Q: The target is a DUF1024 family protein from Staphylococcus, with this sequence: MAYEYEHEHRNMKAGVYSGLATNESVEEIKEVYRKAKAFDEVKQYALSKNKDFEDRKDTARSNKEFNYFNTLQIANRAIINKCKQLEDNQND

The starting binder is a nanobody: EVQLQASGGGLVQAGGSLRLSCAASRSLSSFPFLGWYRQAPGKQRELVASITSDGDLNYPDSVKGRFAISRDNAENTVYLQMNSLKPEDTAVYYCNTVTFNFRQFWGQGTQVTVSS

The two are predicted to dock like this:
């Protein structure tokens, strides 16, 4: 999880100071961890937005308002589905 | 700051066909949602076709089997093929997009008139 990810990252820095890895190797691994964390944050944001859009559809006071949030939810579901596809492809 | 240019409307006899085009100012990969809406006089605007970035297609029953949405990523253009047109399809047709930060952008409408 995020704690183990950060713990491994700190151990990598300690290895650099003892001569186990180069600064370039540490920066490359740091970049991989940044991108993995960014992916998780985007996925969680999209899941949270899906709930928000559903609530706004449920409380919509007009067809125009309903359609507005319904369109946003369709777009957001495409993002969620893409995240799921990418995670499932990793299991090949 | 997405610009959309819709075109291809016109007058057509019932049973005929039209193809609408919507040119976007950015790569279509920028949009999780691409869609066509229509609005007839005195009626509410309604979604008639959508294509999402994961490839999902959606049509209401009123146009299913007669309308087809497609895209050309090289030309940044979305199409609506409308077949077996009915007088009830008479409306202004609008294309729209949603960006990944949930901004909606609309093109100017193009008039479709289906004569009986």
């Amino acid at each position: 999880m995020a704690y183990e990810y950060e713990h491994e990252h700190r151990n990598m820095k300690a290895g650099v100071y003892s001569g186990l890895a180069t600064n370039e190797s540490v920066e490359e691994i740091k970049e991989v961890y940044r991108k993995a964390k960014a992916f998780d944050e985007v996925k969680q944001y999209a899941l949270s937005k899906n709930k928000d859009f559903e609530d706004r559809k449920d409380t919509a006071r007009s067809n125009k308002e309903f359609n507005y949030f319904n369109t946003l939810q369709i777009a957001n579901r495409a993002i969620i589905n893409k995240c799921k596809q990418l995670e499932d492809n990793q299991n090949d | 700051e997405v610009q959309l240019q819709a075109s291809g409307g016109g007058l057509v006899q019932a049973g005929g066909s039209l193809r609408l085009s919507c040119a976007a100012s950015r790569s279509l990969s920028s949009f999780p949602f691409l869609g066509w809406y229509r609005q007839a006089p005195g009626k509410q605007r309604e979604l008639v076709a959508s294509i999402t970035s994961d490839g999902d297609l959606n049509y209401p029953d009123s146009v299913k089997g007669r309308f087809a949405i497609s895209r050309d990523n090289a030309e940044n253009t979305v199409y609506l093929q409308m077949n077996s047109l009915k007088p009830e399809d008479t409306a202004v047709y609008y294309c729209n997009t949603v960006t990944f930060n949930f901004r909606q952008f609309w093109g100017q409408g193009t008039q479709v008139t289906v004569s009986s």

A: All structures and binding outcomes discussed here are computed predictions, not measurements.

Q: Numbering each chain sequentially, what happens to affinity for the target when F100L is introduced into the binder?

A: Predicted affinity holds steady. In CDR3, leucine rests against the target's I79 as phenylalanine does, so this contact seems not to need a ring. The binder's F102 also picks up target L72. The template, meaning the best design so far, remains the starting sequence.

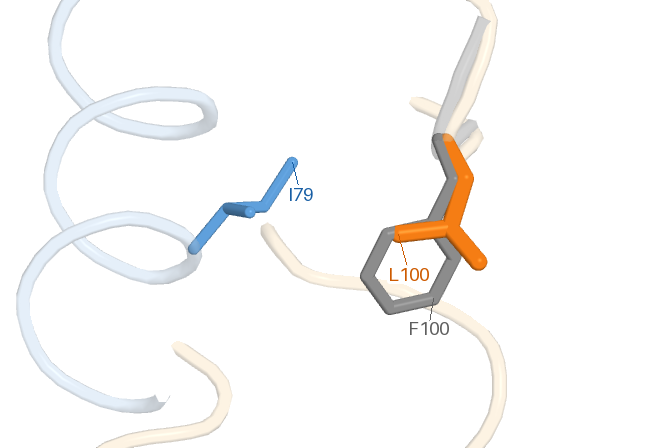
F100L beside target I79, with the old side chain in gray, the new one in orange and target residues in blue. Dashes in these pictures mark polar contacts in a single prediction; the description keeps to bonds found in a majority of the models.

Q: How does N96I affect the binder's recognition of the target?

A: Recognition looks essentially the same in the prediction. This CDR3 asparagine only grazes target T71, while isoleucine sits against it. The closer contact brings no clear benefit, so the template keeps N96.

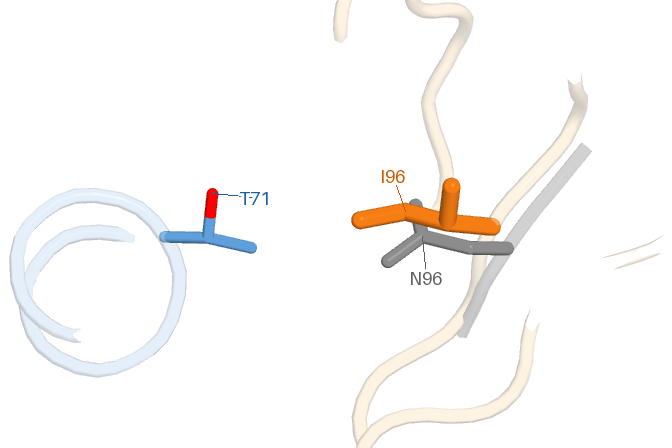
N96I beside target T71.

Q: Is the F33D candidate a poorer binder than the template?

A: Yes, it is predicted to be far poorer. F33, in CDR1, lies against T71, I74 and A75 on a target helix, and with aspartate the binder cannot be placed reliably. A short, charged side chain is probably ill suited to covering this largely nonpolar patch.

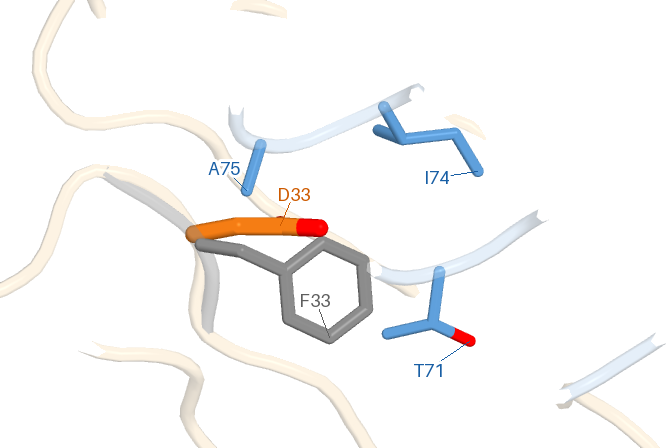
F33D laid onto the template's pose, with target T71, I74 and A75.

Q: What happens to affinity with D54T?

A: Modelled affinity stays about level, and the change is not kept. In CDR2, D54 touches target A78 and N81 and hydrogen-bonds to the latter, whereas threonine meets target K82 instead. The binder's D56 now bonds to N81, which may compensate. Elsewhere, binder P32 loses target I79 and binder F102 gains target L72.

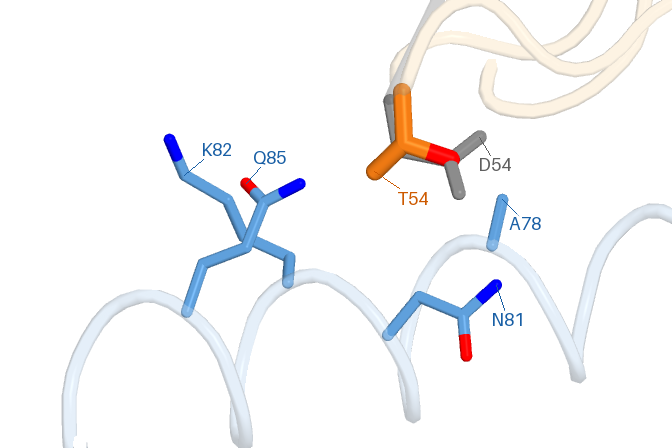
D54T among target A78, N81, K82 and Q85.

Q: Can you explain the effect of F33R on recognition?

A: Predicted recognition suffers badly. The ring's fit against target T71, I74 and A75 gives way to no dependable binding arrangement. Arginine is long and positive where aspartate is short and negative, which suggests that the patch resists burying a charge of either sign.

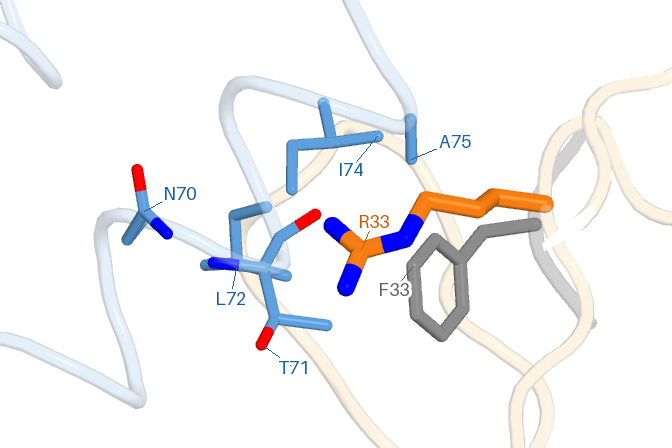
F33R laid onto the template's pose, with target N70, T71, L72, I74 and A75.

Q: Does the V98I candidate bind more poorly than the template?

A: Yes, far more poorly, according to the prediction. V98, in CDR3, nestles against target L72 and A75, while the isoleucine candidate has no convincing position on the target. Both residues are branched and hydrophobic, so the likely problem is a space too tight for an extra carbon.

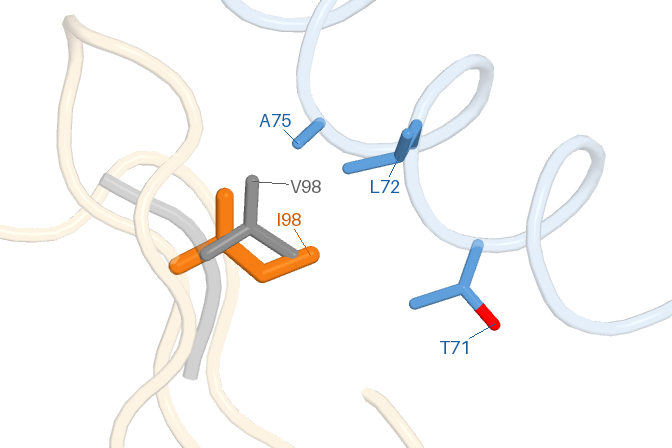
V98I beside target T71, L72 and A75.

Q: What does introducing F102K do to affinity?

A: Computed affinity falls sharply. F102, in CDR3, sits among the target's Y45, K49, F53, N76 and I79, and with lysine the complex becomes uncertain. A flexible, charged chain is probably a poor substitute for a flat ring among those aromatic and aliphatic surfaces, and it may also repel K49.

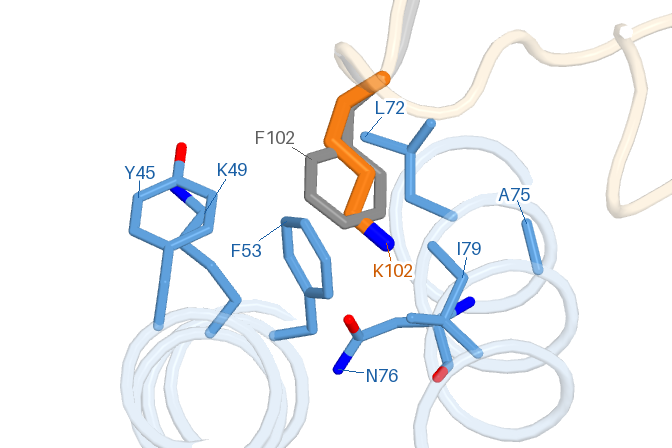
F102K laid onto the template's pose, with target residues including Y45, K49, F53, N76 and I79.

Q: I wonder how D54E affects recognition of the target.

A: Predicted recognition is much the same, so the template keeps D54. Glutamate retains the charge and the contact with target A78, but trades target N81 and its hydrogen bond for K82. Again binder P32 loses target I79 while binder F102 gains target L72. Together with D54T, this suggests that position 54 accepts several polar side chains.

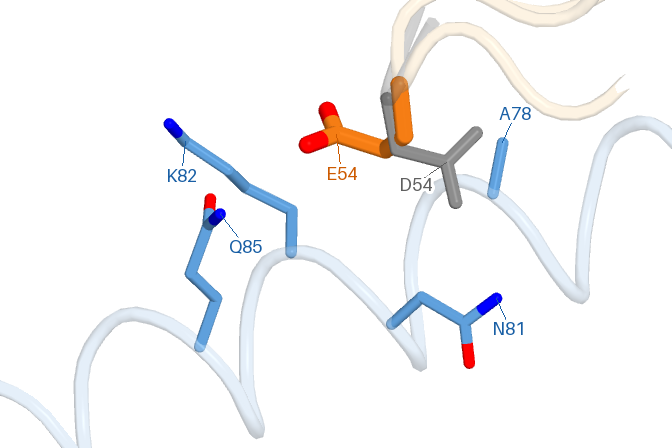
D54E among target A78, N81, K82 and Q85.

Q: Is the F102A candidate a weaker binder than the template?

A: Yes, it is expected to be weaker, and its placement is unreliable. A methyl group presumably cannot fill the space that the ring occupies between target Y45, F53 and I79. The setback is smaller than with lysine, hinting that losing the ring is costly and adding a charge costs more.

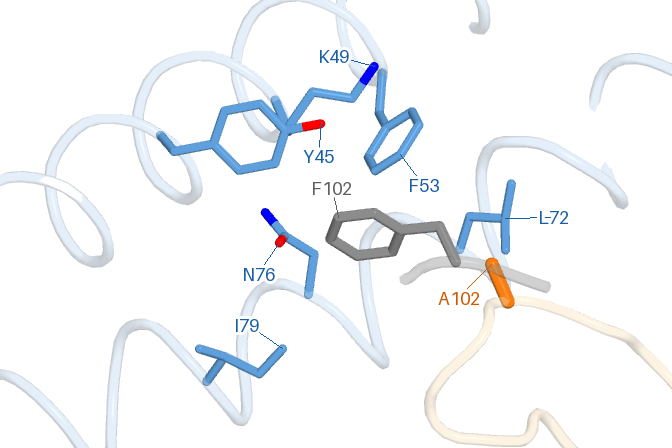
F102A among target Y45, K49, F53, L72, N76 and I79.

Q: What happens to affinity when the binder carries F33H?

A: Predicted affinity falls, though less than with aspartate or arginine. No trustworthy arrangement emerges to show histidine's contacts. It keeps an aromatic ring, but a smaller, more polar one, which may cover target T71, I74 and A75 less well than phenylalanine.

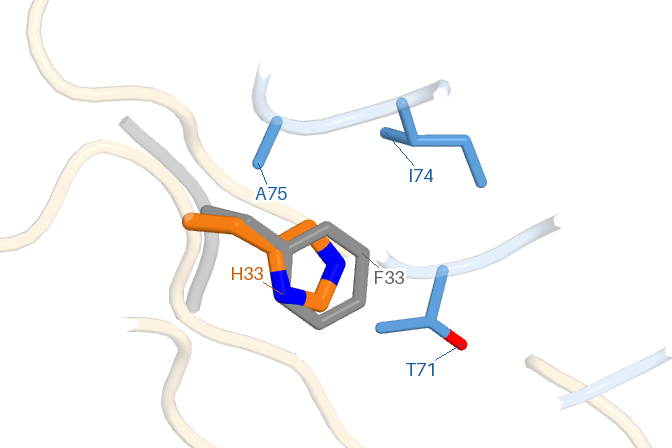
F33H beside target T71, I74 and A75.

Q: What is the effect of V98K on recognition?

A: Modelled recognition suffers greatly, and the binder finds no clear seat on the target. Lysine brings length and charge to the spot where valine meets target L72 and A75. Since uncharged isoleucine also fares badly, size alone could explain this.

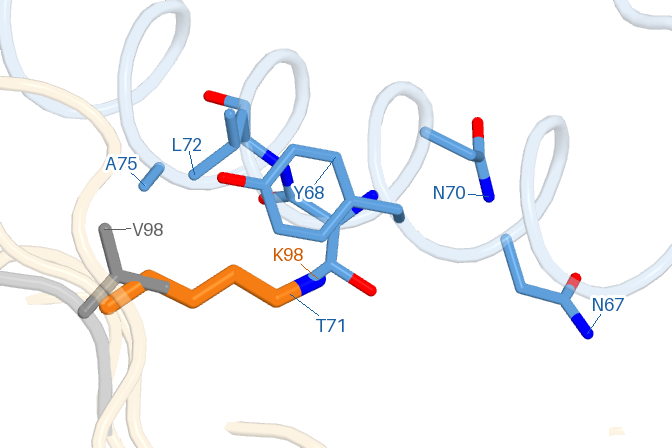
V98K laid onto the template's pose, with target residues including Y68, T71, L72 and A75.

Q: Is the Q104M candidate a poorer binder than the template?

A: No, it is predicted to be a better binder, and it becomes the template. In CDR3, glutamine lies along target Y68, T71 and L72 and hydrogen-bonds to the backbone of Y68. Methionine gives up that bond but keeps the same neighbours, and its nonpolar chain plausibly suits the tyrosine ring and leucine better. Binder F102 also gains target L72, though that happens in candidates that bring no improvement too.

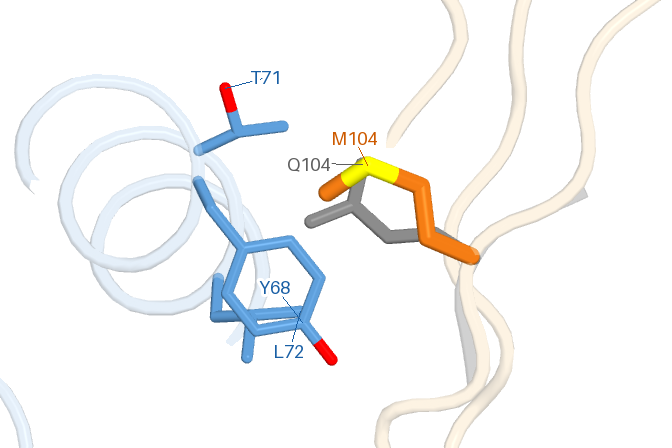
Q104M beside target Y68, T71 and L72.

Q: What happens to affinity when T52V is added to this template?

A: Computed affinity falls, so T52 stays. This CDR2 position touches target A78 with either residue, but the binder's nearby D54 loses its own contact with A78. Valine has nearly the shape of threonine, so the hydroxyl may help set the loop, although the contacts do not establish that.

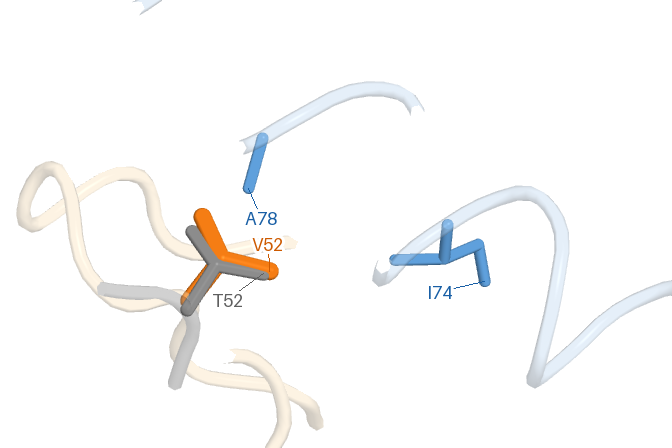
T52V beside target I74 and A78.

Q: How does F33L bear on recognition?

A: Predicted recognition is essentially unchanged, and the template keeps F33. Leucine covers target T71, I74 and A75 as the ring does, suggesting that nonpolar bulk is enough to hold this patch. The binder's framework residue Q44 loses its contact and hydrogen bond with target N63, at no evident net cost.

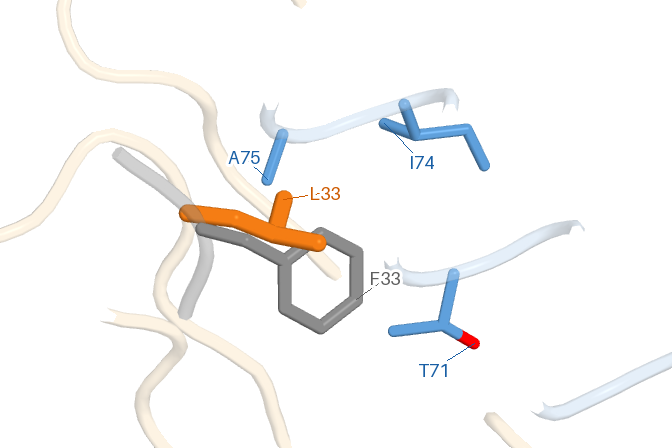
F33L beside target T71, I74 and A75.

Q: Does the T52Y candidate bind less well than the template?

A: Yes, much less well in the prediction. Threonine fits against target A78, whereas tyrosine leaves the binder without a credible placement. The large ring probably crowds the target helix, which would explain why it does more harm than valine.

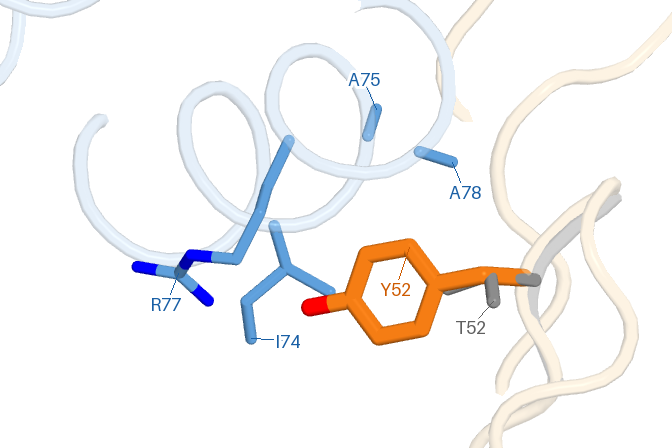
T52Y laid onto the template's pose, with target I74, A75, R77 and A78.

Q: How does affinity respond to F33Y?

A: Predicted affinity rises, and the template now carries F33Y+Q104M. Tyrosine covers the same target residues as phenylalanine: T71, I74 and A75. In the binder's framework, Y37 loses its hydrogen bond to target T71, and Q44 parts from target N63. Tyrosine preserves the broad ring surface that seems to suit this patch, but no new hydrogen bond appears, so the contacts do not explain the gain.

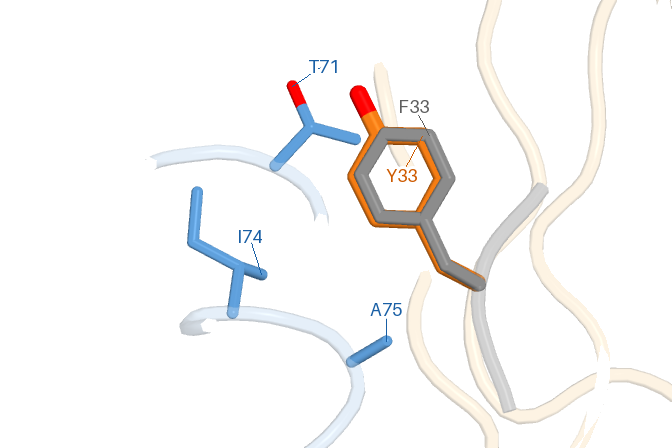
F33Y beside target T71, I74 and A75.

Q: What effect does S53I have on recognition?

A: Modelled recognition improves, and the change joins the template. In CDR2, serine hardly reaches target A78, while isoleucine rests against both A78 and K82. The binder's neighbouring D54 also gains contact with K82 and a backbone hydrogen bond to target Q85. Lysine has a hydrocarbon stem beneath its charged tip, so added nonpolar packing may be the reason, perhaps helped by a better seated loop.

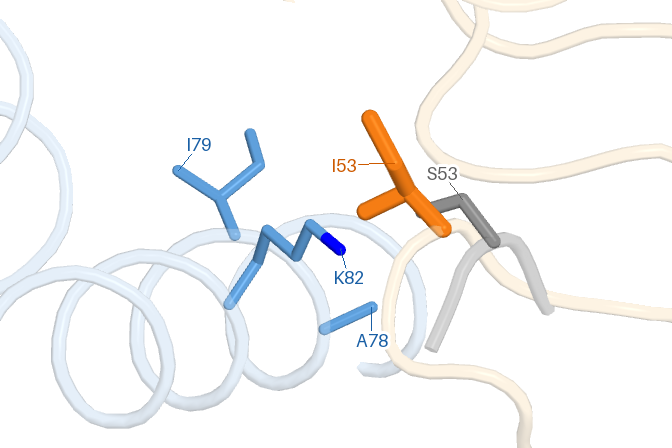
S53I beside target A78, I79 and K82.

Q: Which design comes out best overall?

A: The one carrying F33Y+S53I+Q104M. It is predicted to bind far better than the starting nanobody, with moderate confidence in the modelled interface.

Its sequence is: EVQLQASGGGLVQAGGSLRLSCAASRSLSSFPYLGWYRQAPGKQRELVASITIDGDLNYPDSVKGRFAISRDNAENTVYLQMNSLKPEDTAVYYCNTVTFNFRMFWGQGTQVTVSS

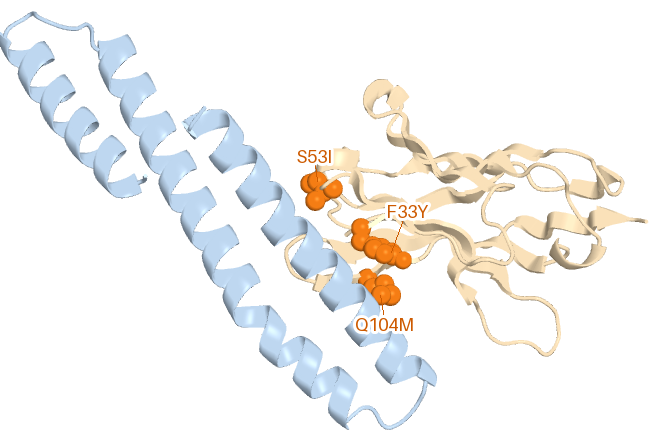
The final complex, with the target in pale blue, the binder in pale orange and the side chains of F33Y+S53I+Q104M as orange spheres.

Q: What does this target want from a binder?

A: The predictions favor well-fitted, largely nonpolar side chains along the target's helical face from Y68 to K82. At binder position 33, facing target T71, I74 and A75, tyrosine does best, with phenylalanine and leucine next. Position 102 favors phenylalanine, which reaches across to target Y45 and F53. Methionine at 104 and isoleucine at 53 are preferred to the polar residues they replace, near opposite ends of that face.

Where the binder meets target A75 and A78, the predictions favor keeping the compact V98 and T52, since even conservative changes lower expected binding. There is more freedom at 54, which accepts threonine or glutamate, at 96, which accepts isoleucine, and at 100, which accepts leucine.

They argue against charge at 33, 98 or 102, histidine at 33, trimming away the ring at 102, and extra bulk at 52 or 98. Added hydrophobicity is not enough in itself: it appears to help only where the side chain has both room to fit and a matching target surface to cover.